Designing a minibinder for NifQ

The binder covers a mostly helical surface of the nitrogen fixation protein NifQ, from a Magnetococcales bacterium. Aromatic and other nonpolar side chains lie there among charged ones, with a loop alongside. All structures and binding outcomes here come from computation, not experiment.

Target sequence: MYSMVISDLFYLTQPALGLGSPNPGFVSQMLESQRQGRSAMPLRLGLAKTAFVRMIRYYRLEKKPAPGWDIPQQHPSFMPERNDLLHLLHDHRTVPHHEAQWMATIVVTACSGSDHLWSDLGLRHRDDLSRLLLHNFRTLAQRNTGDMKWKKFLYRQLWEQEGFSLCAAPSCHVCPDCPPCFGLEHPVAQ

Starting binder sequence: SKRLRRVMKKFLKKNLKKIGGFKELLKELKKFLRKEGFTEEEIKNIPFEFFEELTQEVKEDEDFN

This is the structural model for those sequences.
């Protein structure tokens, strides 16, 4: 009871940094999870050192990064879709440019993981990811009316942008030629 | 559509690791399908999940010897 109600009020009443933005709470949560080994995120959440320092300072989270966060970043895993996803998210930003850049980089970094996107990010629940996306990338996030898994949804948006249609059936759940709408995040091969 | 599956799988085997952007990969896929004689209507109506399934099959074949 205490944490859920107060977390909602905290987001609504959080002062001035980001002008009432819930983003400090999301970042704090992700850093805590990363420190505890409960996420797939790298030490700086996929941000370059300079950008990470700016974000931490901006959100006043200087005490949250794990020890060793400043070690030189290793080259990220192969992700040819990275820039396409970054552009997709950035084109739908509903926060200041620098916050959108940070949050888009964090989300896309987690897309290379093998679990649910919210879990790989180190968020507590799918609903936290939904709130993050609705705050930072509202017009894109509002398109997920079918409650599709967020990672699959993002890739389907890129597909549609290239002139391919979405499934022609009334919904993906009933489309006979459609595998489950929850795509590559599902266990596939047995 | 056995022909579509075969043609797309051939494209993906050749290009999946070569092309450095998802949208660029999709643009090249459309060019390839047009050259193979598929109509714009046929290309437009390819389900994402069909592409996703084929991509996973190709990755599994190539990742493991």

The binder has 65 residues, so every residue numbered above 65 is the target's, and every edit is the binder's. Each variant is built on the template, the best design so far, and compared with it.

1. Problem: Does E41P/N45F/F48Y render the binder less effective at binding the target? Solution: No, it is predicted to be far more effective, and this variant becomes the template. In helix 3, Phe45 rests against the target's Ser165, which Asn45 only grazed. In helix 4, Tyr48 keeps the old phenylalanine's contacts with Lys152, Tyr155, Arg156 and Trp159. Position 41 makes no lasting contact either way. The binder shifts, and its Ile46 gains a backbone hydrogen bond to Trp159. No single edit can take the credit.

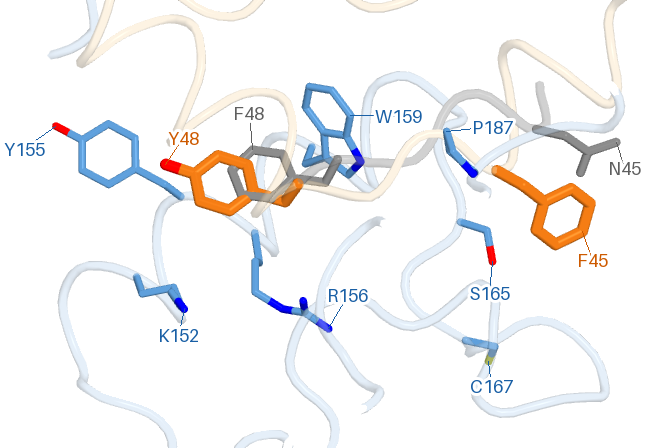
F48Y and N45F near the target's Trp159, Arg156 and Ser165, with old side chains gray, new ones orange and target residues blue. These views use one predicted model apiece and draw its polar contacts as dashes; the text follows the consensus of the predictions, so the two can differ.

2. Problem: Is F22I an improvement or a regression in binding? Solution: A large predicted regression. In helix 2, Phe22 lies against the target's Glu81 and Leu158. Ile22 stays by Glu81 and Asp84 but loses Leu158, the binder moves, and the Ile46 hydrogen bond disappears. The shorter, branched side chain probably cannot reach as far as the ring.

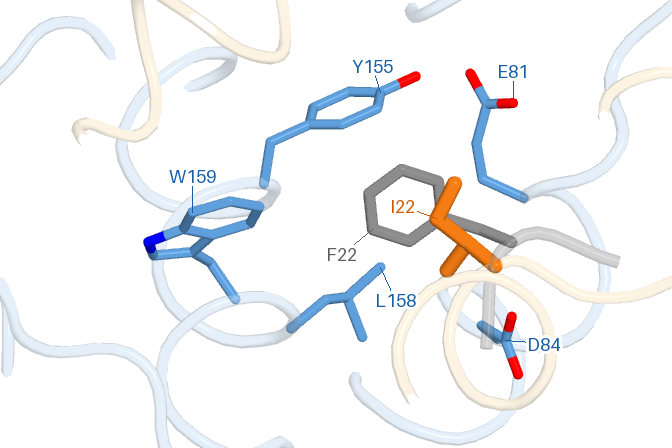
F22I with the target's Glu81, Asp84 and Leu158.

3. Problem: Following S1L/F45M/I46V, how does the binder compare with the template? Solution: It is predicted to bind far worse. Position 1 stays clear of the target, and Met45 still meets Ser165. In the loop after helix 3, Val46 touches Trp159 and Phe164, but the pose changes and the backbone hydrogen bond to Trp159 is lost. Either interface edit could be responsible.

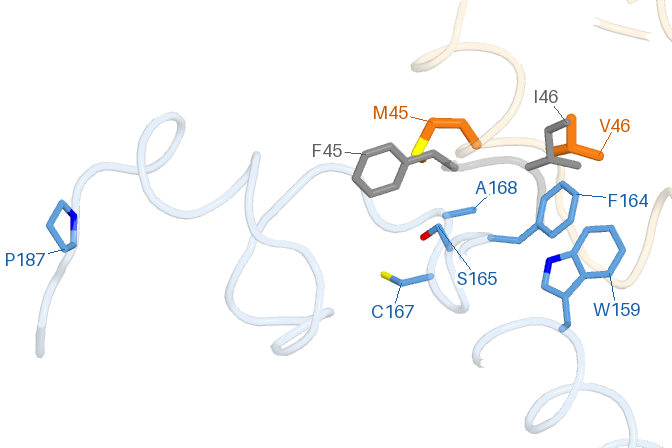
F45M and I46V with the target's Trp159, Phe164 and Ser165.

4. Problem: Would K27R hurt how the binder sticks to the target? Solution: No, it is predicted to help, and the edit joins the template. Lys27, in helix 2, simply lies against the target's Glu162, whereas Arg27 also forms a salt bridge with it. Arginine's longer reach and broad charged tip probably suit this carboxylate better.

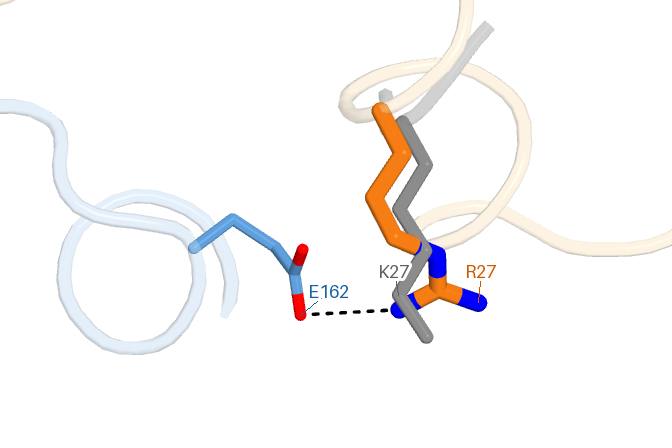
K27R with the target's Glu162.

5. Problem: Should F32E/Y48F/E52D be considered a downgrade? Solution: Yes, a predicted downgrade. Position 32 is off the interface, Phe48 keeps the tyrosine's neighbors, and Asp52 gains a salt bridge to the target's Lys152. However, the binder's Phe22 and Ile46 lose their backbone hydrogen bonds, and Glu49 no longer packs against Lys152. These losses may outweigh the new charge pair.

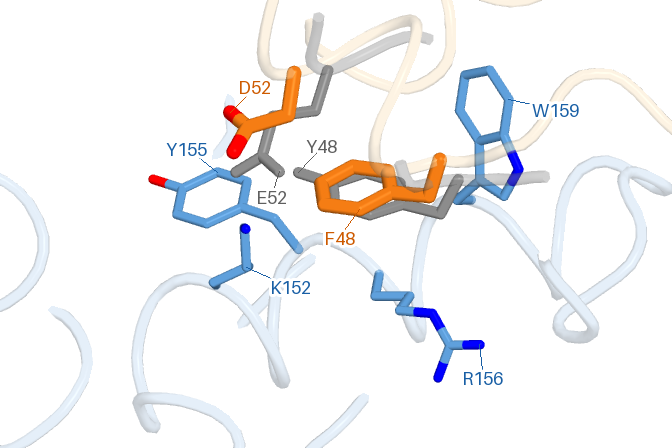
Y48F and E52D with the target's Lys152, Tyr155, Arg156 and Trp159.

6. Problem: Does G20N/E24A compromise binding? Solution: No, it is predicted to strengthen it, and both edits enter the template. In the loop before helix 2, Asn20 settles against the target's Pro80, which Gly20 hardly reached, and neighboring Gly21 gains a backbone hydrogen bond to that proline. Position 24 has no stable contact before or after. The loop contacts are a plausible cause, though neither edit is tried alone.

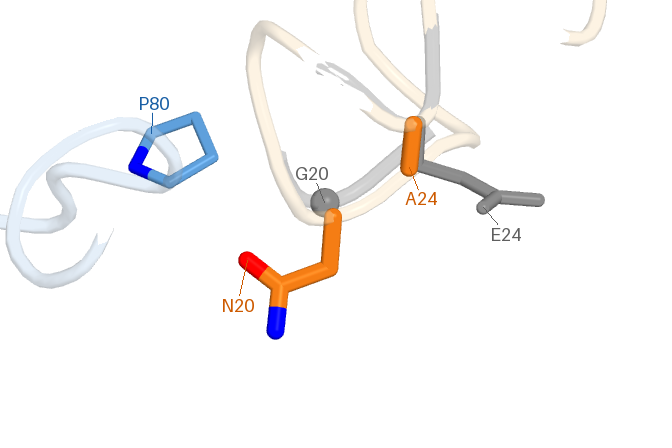
G20N and E24A with the target's Pro80.

7. Problem: Does P47L/F50Y make the binder less effective? Solution: Yes, far less by prediction, and no reliable binding position emerges. In the template, Pro47 only brushes the target's Trp159, and Phe50 has no lasting target contact, so contacts explain little. The edits may disturb the binder's own shape where the loop enters helix 4.

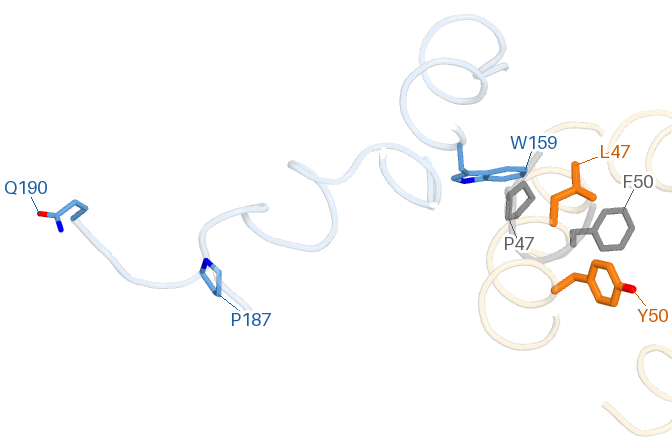
P47L and F50Y with the target's Trp159, Pro187 and Gln190.

8. Problem: For binding, is R27N/K44N/Y48L an improvement or a regression? Solution: A large predicted regression, with the binder's placement left uncertain. Neutral Asn27 cannot keep the salt bridge to the target's Glu162, and Leu48 removes the ring lying against Tyr155 and Trp159. Lys44 bonds to Ser165 through its backbone, which asparagine could in principle also do. The three effects cannot be separated.

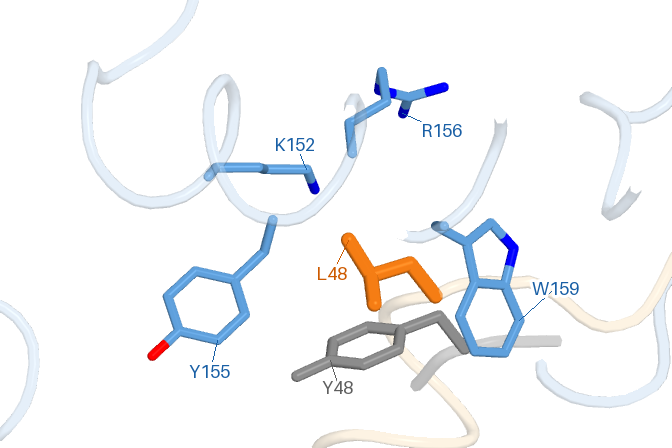
Y48L with the target's Lys152, Tyr155, Arg156 and Trp159.

9. Problem: After F45Q/P47Y/Y48L, how does binding compare with the template's? Solution: It is predicted to be far worse, and the model cannot place the binder dependably. The template's Phe45 now spans the target's Ser165, Ala169 and Pro170, while Tyr48 covers the patch around Trp159. Removing both rings plausibly costs nonpolar contact, and replacing Pro47 may loosen the loop between them.

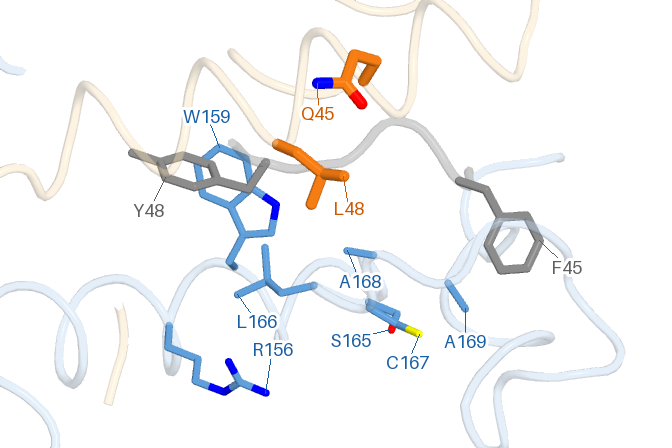
Y48L and F45Q with the target's Arg156, Trp159, Ser165 and Ala169.

10. Problem: Would F22W hurt the binder's hold on the target? Solution: Yes, it is predicted to hurt. Trp22 keeps the template's contacts with Glu81, Tyr155 and Leu158 and its backbone bond to Asp84, and also reaches Trp159. The added contact does not explain the decline. Since isoleucine also fares worse, this site seems to prefer phenylalanine's size and shape.

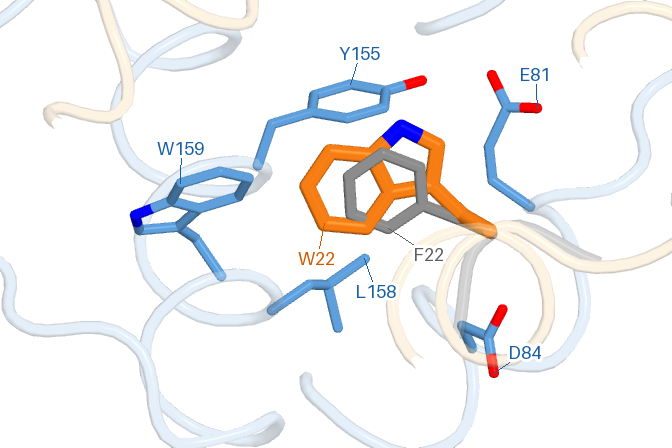
F22W with the target's Glu81, Tyr155, Leu158 and Trp159.

11. Problem: Is K30M/E52A a downgrade from the template? Solution: Yes, a large one by prediction. In helix 2, Met30 still lies against the target's Phe164, but it lacks the amino group with which Lys30 bonds to the backbone of Glu162. Ala52 gives up only a faint contact with Lys152. The lost hydrogen bond is the likelier cause, though it is not isolated.

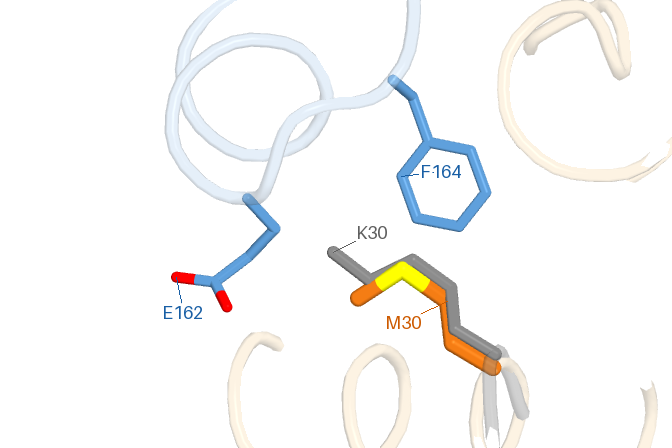
K30M with the target's Glu162 and Phe164.

12. Problem: Does G21M/I46V compromise binding? Solution: Yes, predicted binding suffers greatly. Met21 touches the target's Pro80 but loses glycine's backbone hydrogen bond to it, and the binder shifts. Val46 keeps its bond to Trp159 this time and adds contact with Phe164. The loop may need glycine's conformational freedom, although valine also appears in an earlier poor variant.

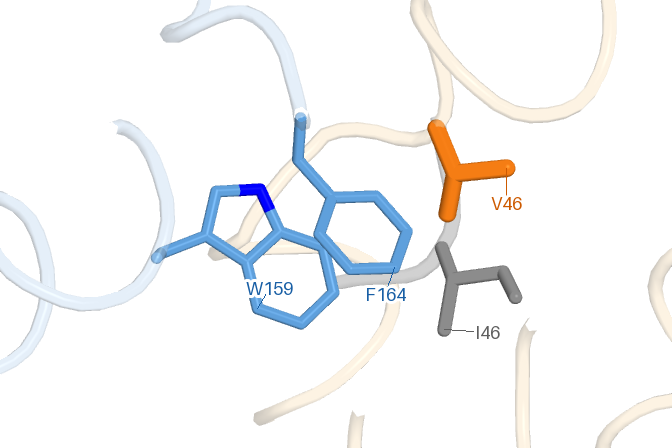
I46V with the target's Trp159 and Phe164.

13. Problem: Does R27N/I43F/E49Q leave the binder less effective? Solution: Yes, it is predicted to be far less effective, with no trustworthy bound arrangement. The edits remove the charges behind the salt bridges from Arg27 to the target's Glu162 and from Glu49 to its Lys152 and Arg156. They also add bulk where Ile43 just skims Phe164. Lost charge pairing is a reasonable but unproven explanation.

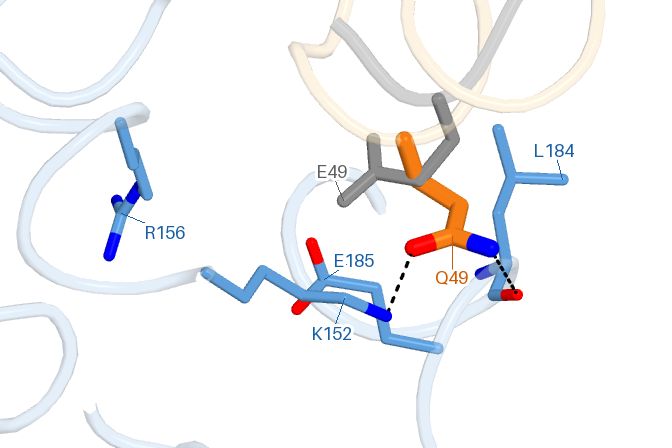
E49Q with the target's Lys152 and Arg156.

14. Problem: Is F45K an improvement or a regression in binding? Solution: A predicted regression. Phe45 lies across the target's Ser165, Ala169 and Pro170, whereas Lys45 only grazes Ser165 and the binder repositions. This lone edit suggests that the uncharged loop surface suits a broad ring better than a flexible, charged chain.

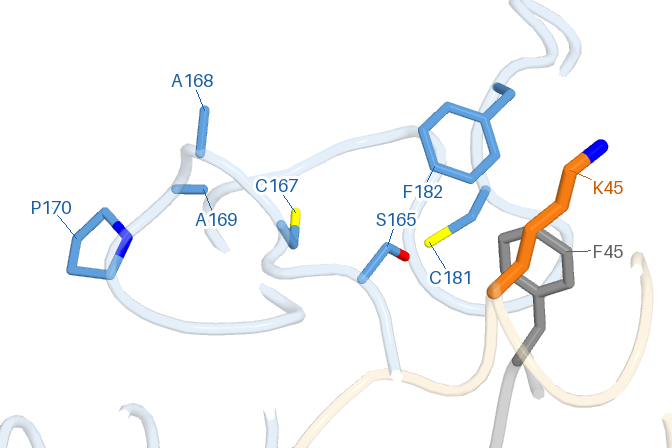
F45K with the target's Ser165, Ala169 and Pro170.

15. Problem: Following K23L/T39S/Y48F, how does the binder compare with the template? Solution: Its predicted binding is far worse. In helix 2, Leu23 keeps contact with the target's Asp84 and Leu158 but loses lysine's hydrogen bond to Gln161 and salt bridge to Glu162. The binder's Lys30 picks up a bridge to Glu162, apparently without making up the loss. Ser39 is off the interface and Phe48 keeps its neighbors, so position 23 is the main suspect.

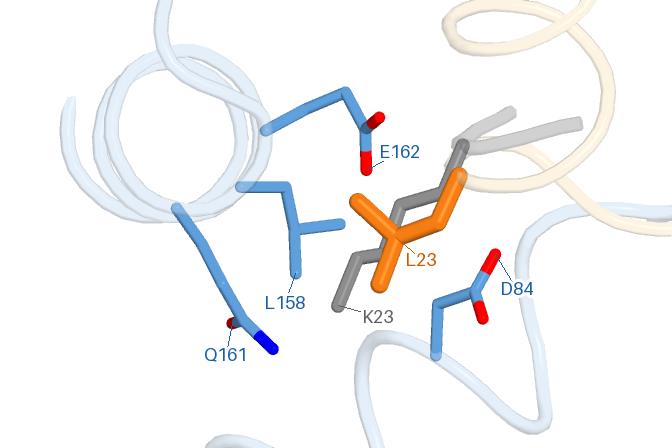
K23L with the target's Asp84, Leu158, Gln161 and Glu162.

16. Problem: Would G21L/Y48F/E52D hurt how the binder sticks? Solution: Yes, it is predicted to hurt badly. Leu21 loses the backbone bond to the target's Pro80, and neighboring Phe22 loses contact with Tyr155. Phe48 no longer meets Lys152, which Asp52, like Glu52, scarcely reaches. Both replacements of Gly21 break the same bond, which points to that loop, though the other edits may contribute.

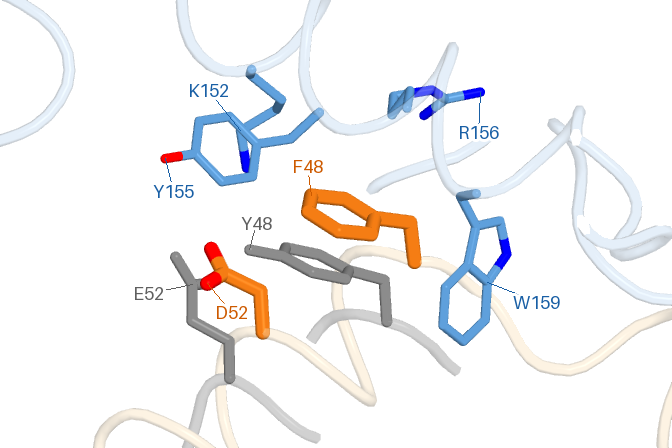
Y48F and E52D with the target's Lys152, Tyr155, Arg156 and Trp159.

The best design overall is variant 6, which carries G20N/E24A/K27R/E41P/N45F/F48Y. It has a confidently modelled interface and is predicted to bind far better than the starting binder.

Final sequence: SKRLRRVMKKFLKKNLKKINGFKALLRELKKFLRKEGFTEPEIKFIPYEFFEELTQEVKEDEDFN

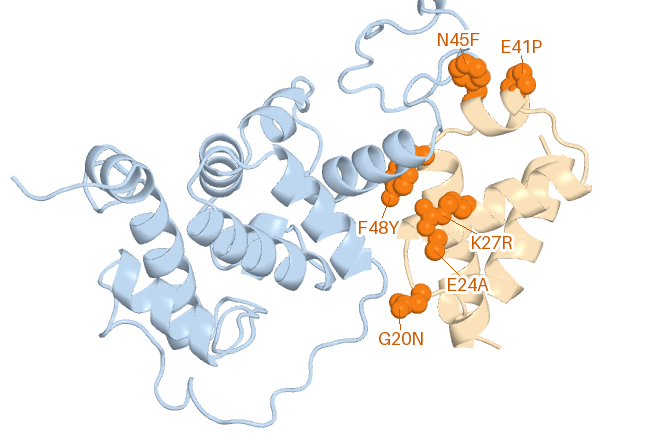
The final complex, with the target pale blue, the binder pale orange and side chains that differ from the start shown as orange spheres.

The predictions favor nonpolar cover for the target's Trp159, supplied by the binder's Leu26, Ile46, Tyr48 and Phe51. They also favor phenylalanine at 22, against Tyr155 and Leu158, and at 45, against the loop from Ser165 to Pro170. Tyrosine is the best-supported choice at 48, though it is never changed alone.

Around this core, the predictions favor complementary polar groups: Lys23 and Arg27 pairing with the target's Glu162, Lys30 bonding to that residue's backbone, and Glu49 facing Lys152 and Arg156. Backbone hydrogen bonds from binder positions 21, 22, 23, 44 and 46 complete the interface, with Asn20 and Gly21 fitting beside the target's Pro80.

Single edits argue against isoleucine or tryptophan at 22 and lysine at 45. Combined edits argue, less directly, against bulk at 21, valine at 46, replacing Pro47 or Tyr48, and removing the charges at 23, 27, 30 or 49.